Q: How can a small protein grip a site where oily side chains, which favor burial, sit among charged and polar ones, which favor water? The target is a lipopolysaccharide-assembly protein from Rhodobacterales, and the design is a 65-residue minibinder.

Target sequence: MWWFRRNILYSASLLIGLALAGCTLEPLYKSGSETADFLQNIELDVPKDRDSYVLYNRLSERLHSGQGTRYLLSITPRKSEARAGIAADGRAQRKIVTGFADYTIVQIADGKEVQSGSVKAFTGYAQSGSNVAILAASNDAYDRLMIQLADKVLDALILIQPQAKP

Starting binder: SREMMRYYRENPEFYREFMREYRKFMKMIREDEEQDGPDSPEELYRLSRRFFETFYFKYRARKAQ

Predicted starting complex, target first:
Amino acid sequence: MWWFRRNILYSASLLIGLALAGCTLEPLYKSGSETADFLQNIELDVPKDRDSYVLYNRLSERLHSGQGTRYLLSITPRKSEARAGIAADGRAQRKIVTGFADYTIVQIADGKEVQSGSVKAFTGYAQSGSNVAILAASNDAYDRLMIQLADKVLDALILIQPQAKP
Amino acid sequence: SREMMRYYRENPEFYREFMREYRKFMKMIREDEEQDGPDSPEELYRLSRRFFETFYFKYRARKAQ
Repeated sequence: MWWFRRNILYSASLLIGLALAGCTLEPLYKSGSETADFLQNIELDVPKDRDSYVLYNRLSERLHSGQGTRYLLSITPRKSEARAGIAADGRAQRKIVTGFADYTIVQIADGKEVQSGSVKAFTGYAQSGSNVAILAASNDAYDRLMIQLADKVLDALILIQPQAKP
Repeated sequence: SREMMRYYRENPEFYREFMREYRKFMKMIREDEEQDGPDSPEELYRLSRRFFETFYFKYRARKAQ
């Protein structure tokens, strides 16, 4: 019985052949207007900390949201540091900063989830110089990390078209 | 930006707490400046702006509890 259901599922490769109803030109990258409509209808959630503020500002610059917002994009950034580049005296000369952005897109009308995912990025900064120099370096690294995460979220949205949930 | 500055002006407790922490921040800048402080006025501005924004979100999070 389980064998028949598996074989029937793989005869669904036949249906995949039908899904090439995509005998149209190109499935995902041909519908720039569909992607543009999706992106134009995204509203960004309210930032809850400075990292999300930087991230949302970058997204706002790239999204060009239109008049009819249909979707709410919520993003939760996270980061951590690790030591790197150990000098001969045993002190870390650099920090590596790893970041994640967990995102969720819902339809505003009914609250149903359209898409969710997570993206990852990393950056680093030198841990040398005065206290002010290190503070400036870490601040710059955190902002670069948030910008990278924002760009990766946007890339994920461009590559994956939203589907209305049944 | 404008919403942050409006919040600042409308909340006197925020102003007092911010000024207390900002004085500590500026003391650190002056002490470091005598050795190897910020490279330029632009860098000082960026450090100060980040300090304000960080404090703003921390203050709001605390008050939301």

A: Comparing each candidate with the best design so far shows which chemistry suits each position. All structures and effects on binding are computed estimates, untested by experiment.

Q: What does M28L do in the binder's second helix?

A: It underperforms in silico, so the starting design stays. M28 only grazes target V132 and L135, yet with leucine the binder cannot be placed reliably. Methionine's flexible, unbranched chain may fit better, though such faint contacts explain little.

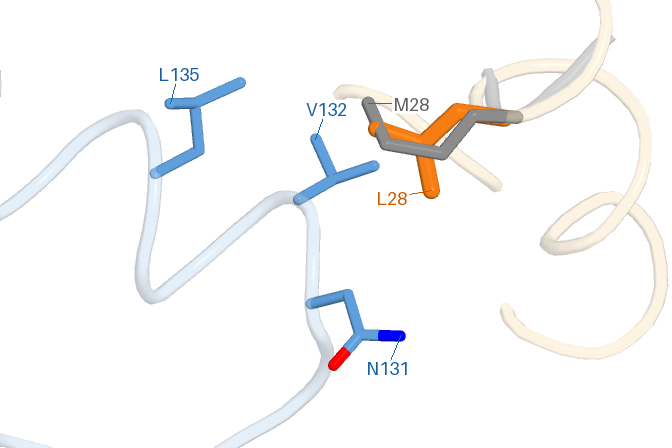
M28L is overlaid on the earlier pose, with the old side chain gray, the new one orange, and target N131, V132 and L135 blue. In every panel, a dashed line is a polar contact in that particular model; the text follows the consensus of the predictions, so the two can differ.

Q: And D36H, farther along that helix?

A: The predicted effect is about neutral, and the substitution is not kept. D36 has no stable partner, whereas histidine rests against target S130. Binder M28 gains contact with target L135, but binder M4 leaves target Y53, and binder I29 and P38 leave target V132. These changes may cancel out.

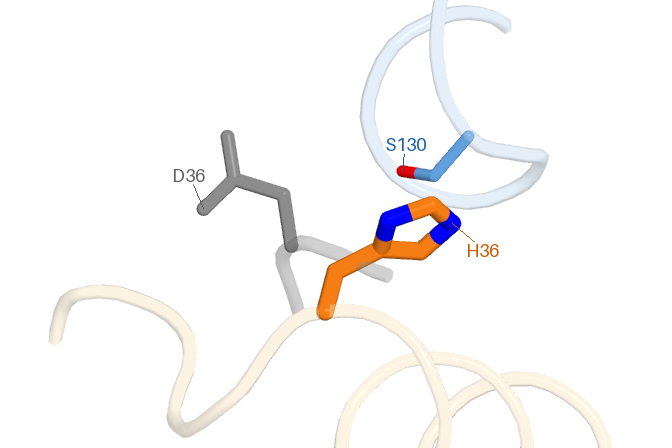
D36H appears beside target S130, with the old binder overlaid on the new pose.

Q: What about E43L, in the third helix?

A: This candidate is predicted to bind more tightly and becomes the best design so far. Glutamate only brushes target A136, while leucine packs against target V132, plausibly a better match for that nonpolar surface than a charge. The binder shifts, bringing its M28 onto target L135 while its M4 loses target Y53 and its I29 and P38 lose target V132.

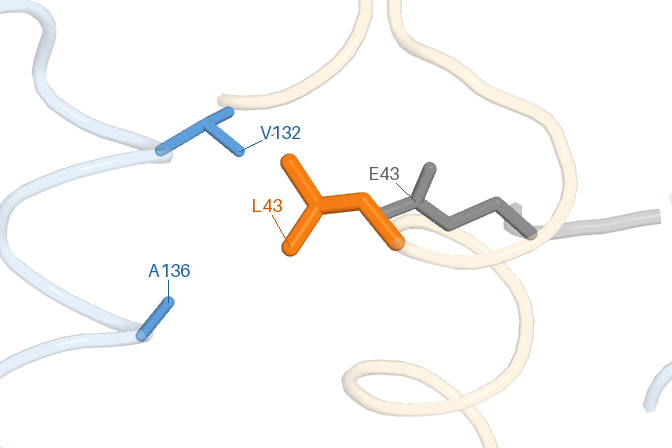
E43L is shown with target V132 and A136, the old binder superimposed on the new pose.

Q: Suppose E53Q and F57Y are made together in that helix?

A: The pair is expected to hurt and is dropped. Binder E53 forms a salt bridge with target R50, which becomes a hydrogen bond with neutral glutamine. Tyrosine keeps the contacts of binder F57 with target R50 and Y53 but loses target D49. Either change could be responsible.

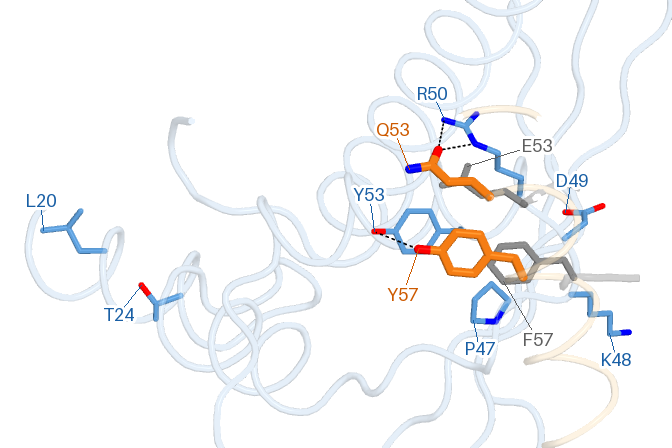
E53Q and F57Y are drawn with target L20, T24, P47, K48, D49, R50 and Y53.

Q: How does M28K fare?

A: It underperforms badly in silico and is discarded. Binder M28 now lies against target N131 and L135, and with lysine no dependable binding arrangement emerges. Putting a charge against the target's leucine is probably costly, although M28L suggests that shape matters too.

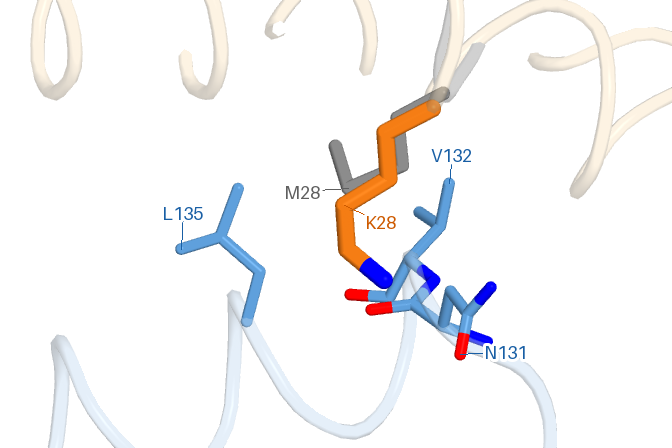
M28K is superimposed on the earlier pose, near target N131, V132 and L135.

Q: What happens with L47R and R49S, both in the third helix?

A: Their predicted effect is negative, so neither is kept. Binder L47 covers target V132, L135 and A136. With arginine the binder sits differently, and that side chain touches target I86, hydrogen-bonds to the backbone of target G90 and approaches the like charge of target R83. Binder position 49 has no lasting contact before or after. Lost nonpolar packing is a likely cause, but the substitutions are not separated.

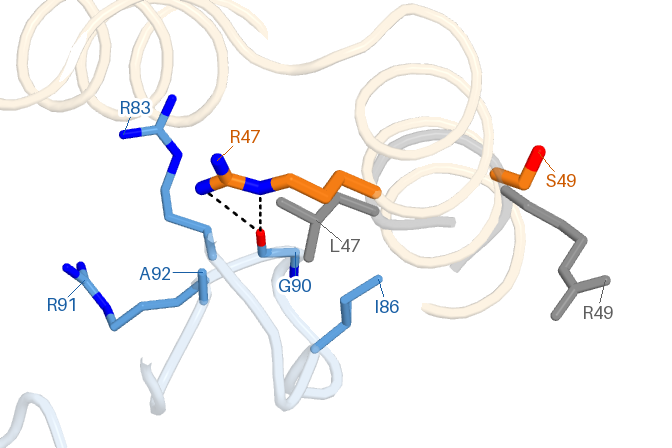
L47R and R49S appear with target R83, I86 and G90, the old binder overlaid on the new pose.

Q: And R50V, on the same binder helix?

A: It outperforms the best design so far by a wide margin in silico and takes its place. The binder's arginine forms a salt bridge with target D143 and a hydrogen bond to the backbone of target N139, but it lies close to the target's own R50. Valine still packs against target R50 and N139, so relief from repulsion seems to outweigh the lost polar bonds.

The pose also adjusts. Binder M4, I29 and D36 meet target Y53, V132 and S130, respectively. Meanwhile, binder M28 and L43 leave target L135 and V132, and binder D32 loses its hydrogen bond to target S130.

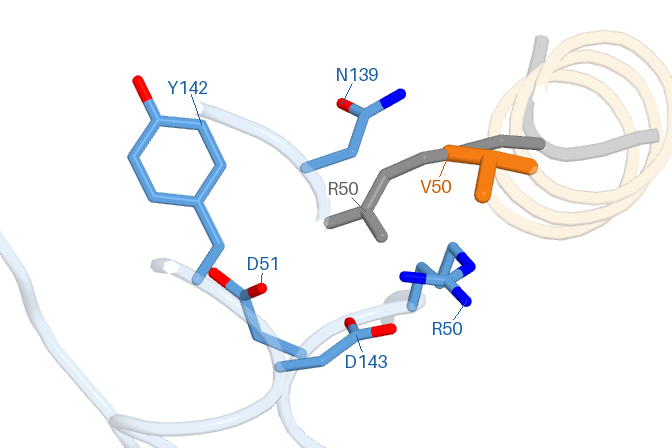
Binder R50V is shown among target R50, D51, N139, Y142 and D143.

Q: With L43 and V50 in the binder, what does D36H do?

A: Here it is predicted to bind more weakly and is not adopted. Aspartate now rests against target S130, which histidine hardly reaches. The binder shifts its M28 onto target N131, V132 and L135, while its M4, I29 and F57 lose target Y53, V132 and K48, respectively. A substitution's effect evidently depends on the surrounding design.

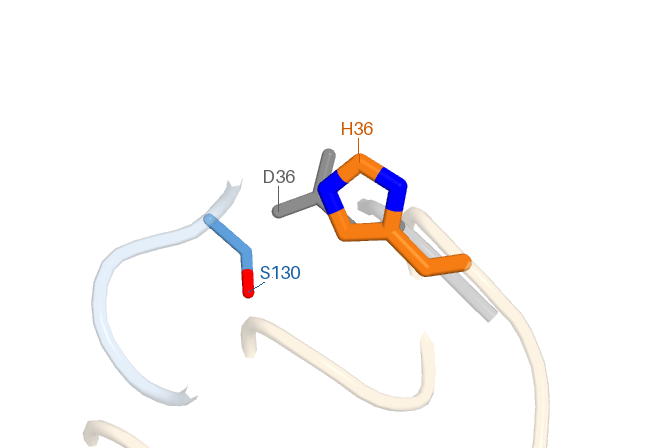
D36H is drawn next to target S130.

Q: What about M4R in the first helix, combined with V50T?

A: The combination is expected to hurt considerably and is set aside. Arginine gives up methionine's packing against target Y53. Threonine, similar in shape to valine, still touches target R50 and N139 but brings a hydroxyl that may be costly to bury. Binder D32 regains its hydrogen bond to target S130, and binder F25 loses target L135. Neither substitution can be blamed alone.

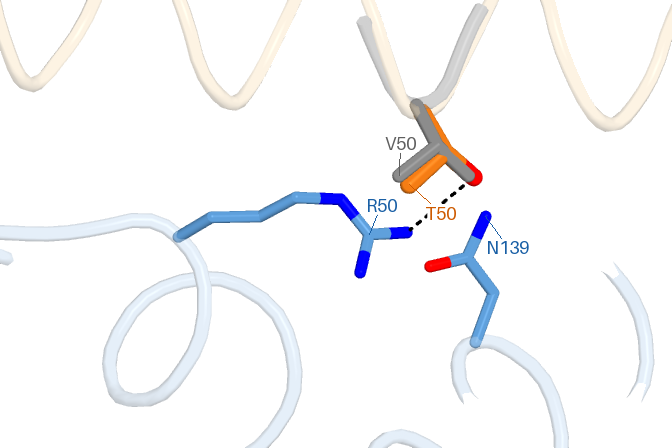
V50T appears with target R50 and N139.

Q: How do I29S and V50F perform together?

A: Predicted binding is far weaker, and both are dropped. Binder I29 normally contacts target V132, and binder V50 contacts target R50 and N139, but this candidate has no trustworthy placement. Serine removes nonpolar surface and phenylalanine adds bulk, and either might spoil the fit.

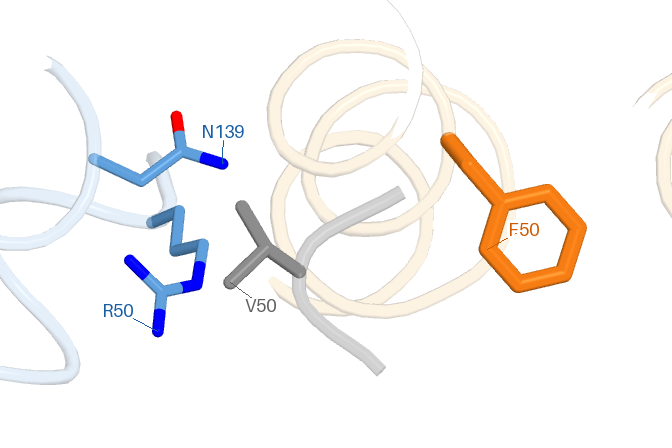
V50F is overlaid on the earlier pose beside target R50 and N139.

Q: What does D32W do in the second helix?

A: Its predicted effect is strongly negative, so aspartate stays. Binder D32 sits against target V132, and with tryptophan the binding arrangement becomes uncertain. Even beside a nonpolar residue, there may be no room for so large a ring system.

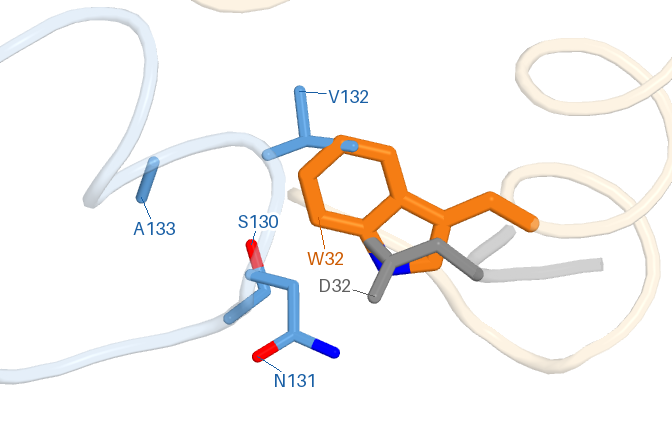
D32W is superimposed on the earlier pose with target S130, N131, V132 and A133.

Q: And E53R?

A: That candidate underperforms severely in silico and is not kept. Binder E53 both packs against target R50 and pairs with its charge, while the arginine version cannot be positioned with confidence. The substitution probably turns attraction into repulsion.

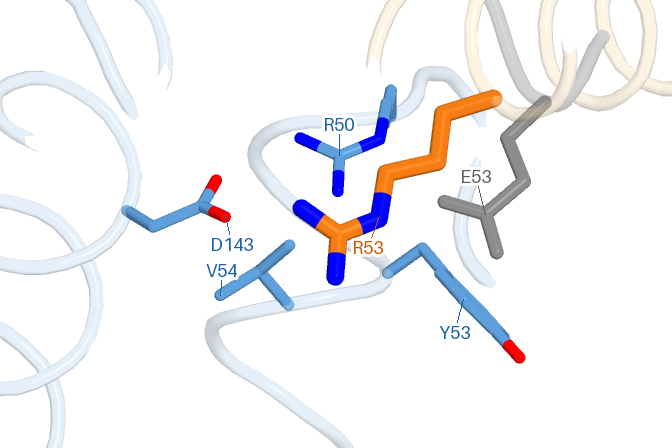
E53R is laid over the earlier pose near target R50, Y53, V54 and D143.

Q: What about E53D at the same position?

A: It too is predicted to bind much more weakly, so glutamate remains. Aspartate retains the packing and salt bridge with target R50, but the binder moves. Its M4, I29 and D36 leave target Y53, V132 and S130, as its M28 settles onto target N131, V132 and L135. The shorter side chain may preserve the charge pair at the expense of the wider fit.

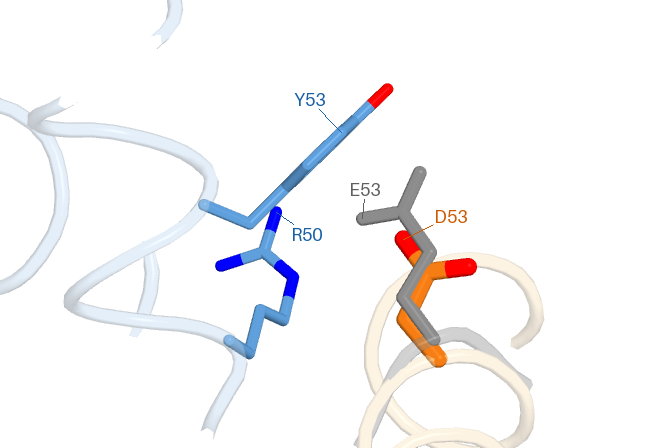
E53D is shown with target R50 and Y53.

Q: How does S1I, at the binder's amino terminus, fare?

A: It is expected to hurt greatly and is discarded. Serine just skims target Y53, and isoleucine finds no consistent partner. The pose shifts, removing the same contacts of binder M4, I29 and D36 as E53D does. Binder M28 gains target V132 and L135, and binder D32 hydrogen-bonds to target S130. The local contacts do not explain so large an effect.

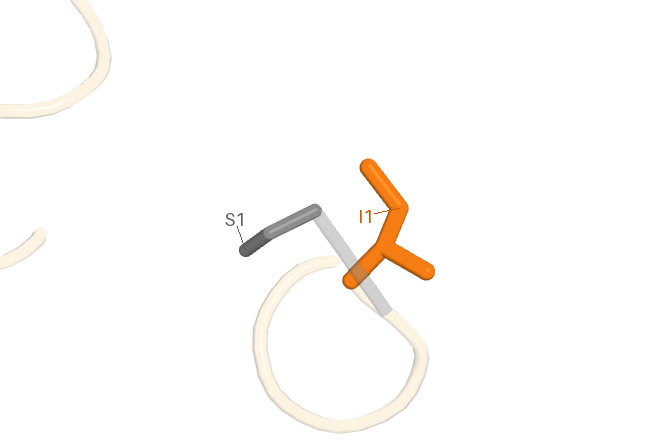
S1I is shown with the old binder overlaid on the new pose and no target residue near enough to draw.

Q: What happens when D36H accompanies D39V, in the loop after the second helix?

A: The predicted effect is positive, making this the best design so far. Histidine maintains the contact with target S130, while valine touches target V132 more lightly than binder D39 does. Binder D32 recovers its hydrogen bond to target S130, and binder F25 loses target L135. Since D36H alone underperforms in this background, D39V appears to make the difference, by itself or in concert with histidine. Removing a charge near target V132 may be the benefit.

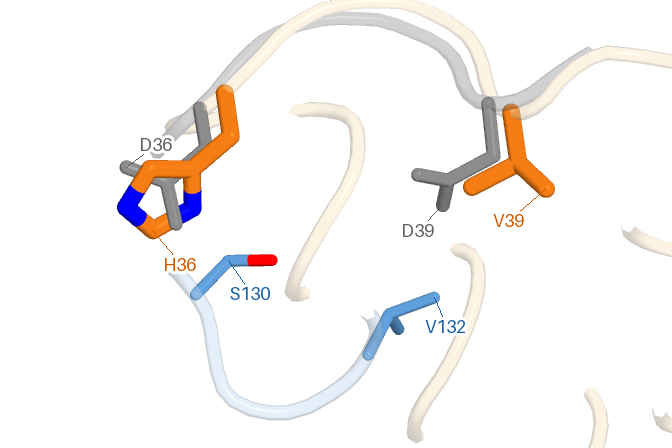
D36H and D39V are drawn with target S130 and V132.

Q: From there, what does F57N do?

A: The candidate is predicted to bind far more weakly, so phenylalanine stays. Its ring spans target P47, K48, D49, R50 and Y53, and asparagine loses P47 and K48. Binder M4 and I29 also lose their partners. New contacts from binder M28, L43 and A61 to target L135, V132 and K48, respectively, apparently cannot make up for a broad aromatic face.

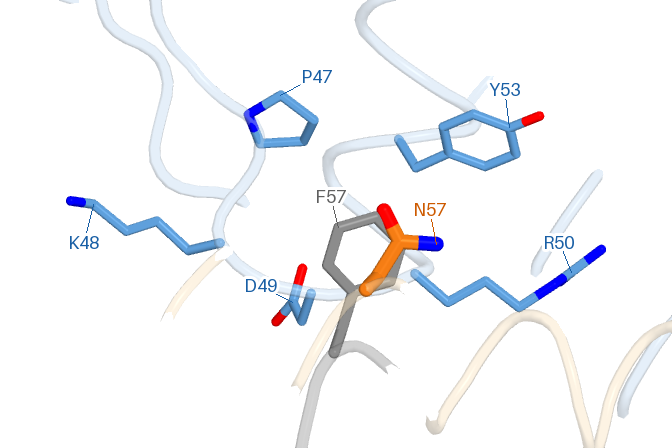
F57N appears against target P47, K48, D49, R50 and Y53.

Q: And L47W together with F57W?

A: They underperform heavily in silico and are not carried forward. The binder adopts a different pose, with its residue 47 moving from target L135 and A136 to target R50 and Y53. Its residue 57 abandons its usual patch for target E43, L72 and I108. One or both tryptophans may be too large for the original arrangement.

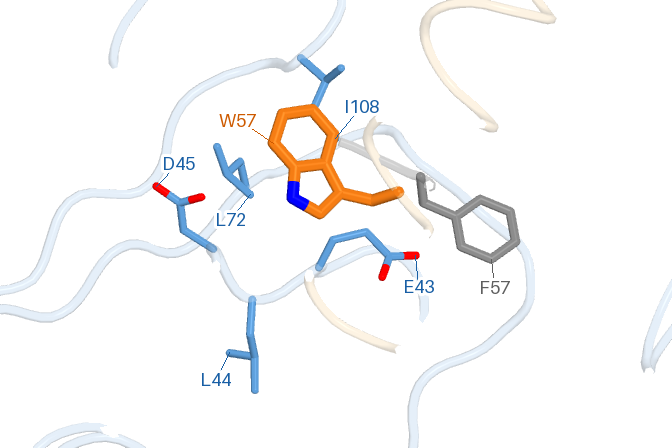
F57W is shown near target E43, L44, D45, L72 and I108, with the old binder overlaid on the new pose.

Q: What is the effect of V50L?

A: It is expected to hurt substantially, so valine is retained. Leucine keeps target R50 and N139 and also reaches target L135, but the binder shifts and its M4 loses target Y53. Binder F18 and Y22 meet target L14, with Y22 also hydrogen-bonding to the backbone of target Y10. Leucine's shape may push the helix out of position, at a cost the added contacts do not repay.

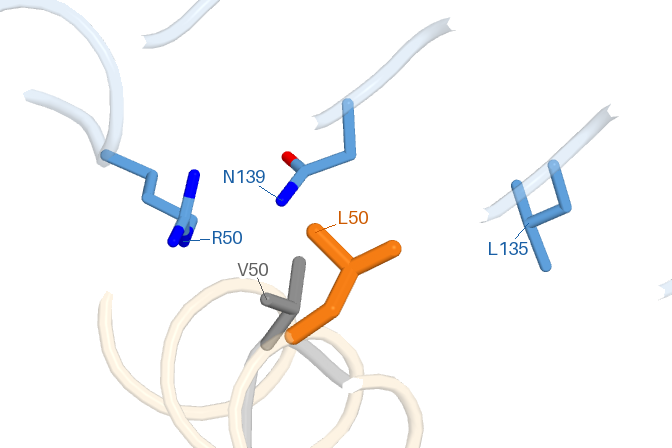
V50L is drawn with target R50, L135 and N139, the old binder superimposed on the new pose.

Q: How about V50Y with E53Q?

A: Their predicted effect is negative, and neither is adopted. Tyrosine still contacts target R50 and N139, while glutamine stays against target R50 but trades the salt bridge for a hydrogen bond. Binder F25 gains target L135 and binder M28 gains target N131 and V132, as binder M4 and F57 lose target Y53 and K48, respectively. Either substitution may contribute. The penalty is smaller than for V50L, so size alone cannot explain the preferences at binder position 50.

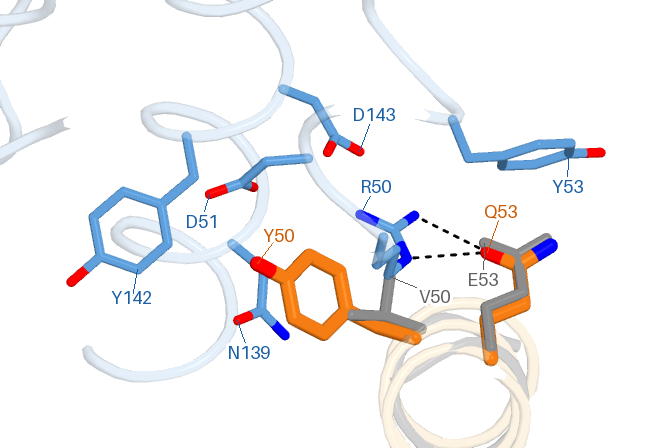
V50Y and E53Q appear among target R50, D51, Y53, N139, Y142 and D143.

Q: Which design comes out best overall?

A: The one carrying D36H, D39V, E43L and R50V. It is predicted to bind much more tightly than the start, and its interface is modeled with confidence.

Final binder: SREMMRYYRENPEFYREFMREYRKFMKMIREDEEQHGPVSPELLYRLSRVFFETFYFKYRARKAQ

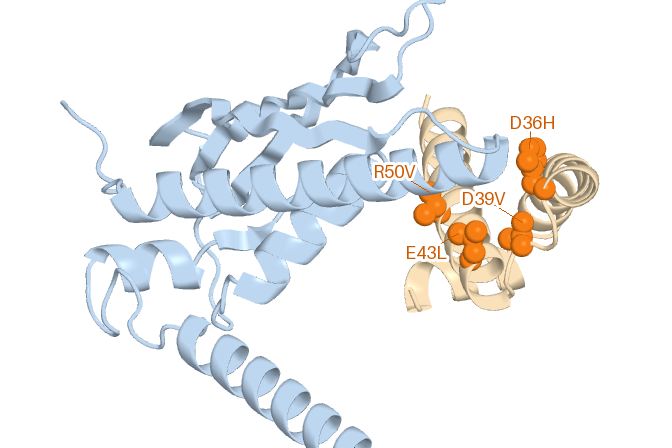
The whole final complex shows the target in pale blue and the binder in pale orange, with side chains that differ from the start as orange spheres.

Q: What does this target want from a binder?

A: On the binder's third helix, the predictions favor leucine at 47 against target L135 and A136, and compact, uncharged valine at 50 against target R50 and N139. They favor glutamate at 53, with both the charge and the reach for target R50, and phenylalanine at 57 across target P47 through R50 and Y53.

Around that core, they favor nonpolar binder M4 on target Y53 and binder I29 on target V132, with binder D32 hydrogen-bonding to target S130. Leucine is preferred to glutamate at binder position 43, and methionine to leucine or lysine at 28. Binder H36 rests on target S130 but comes out ahead only alongside V39.

The predictions disfavor positive charge facing target R50, tryptophan at binder position 32, and a small polar replacement for the ring at 57. They also argue against assuming that similar side chains are interchangeable, since E53D and V50L keep their local contacts yet are expected to hurt greatly.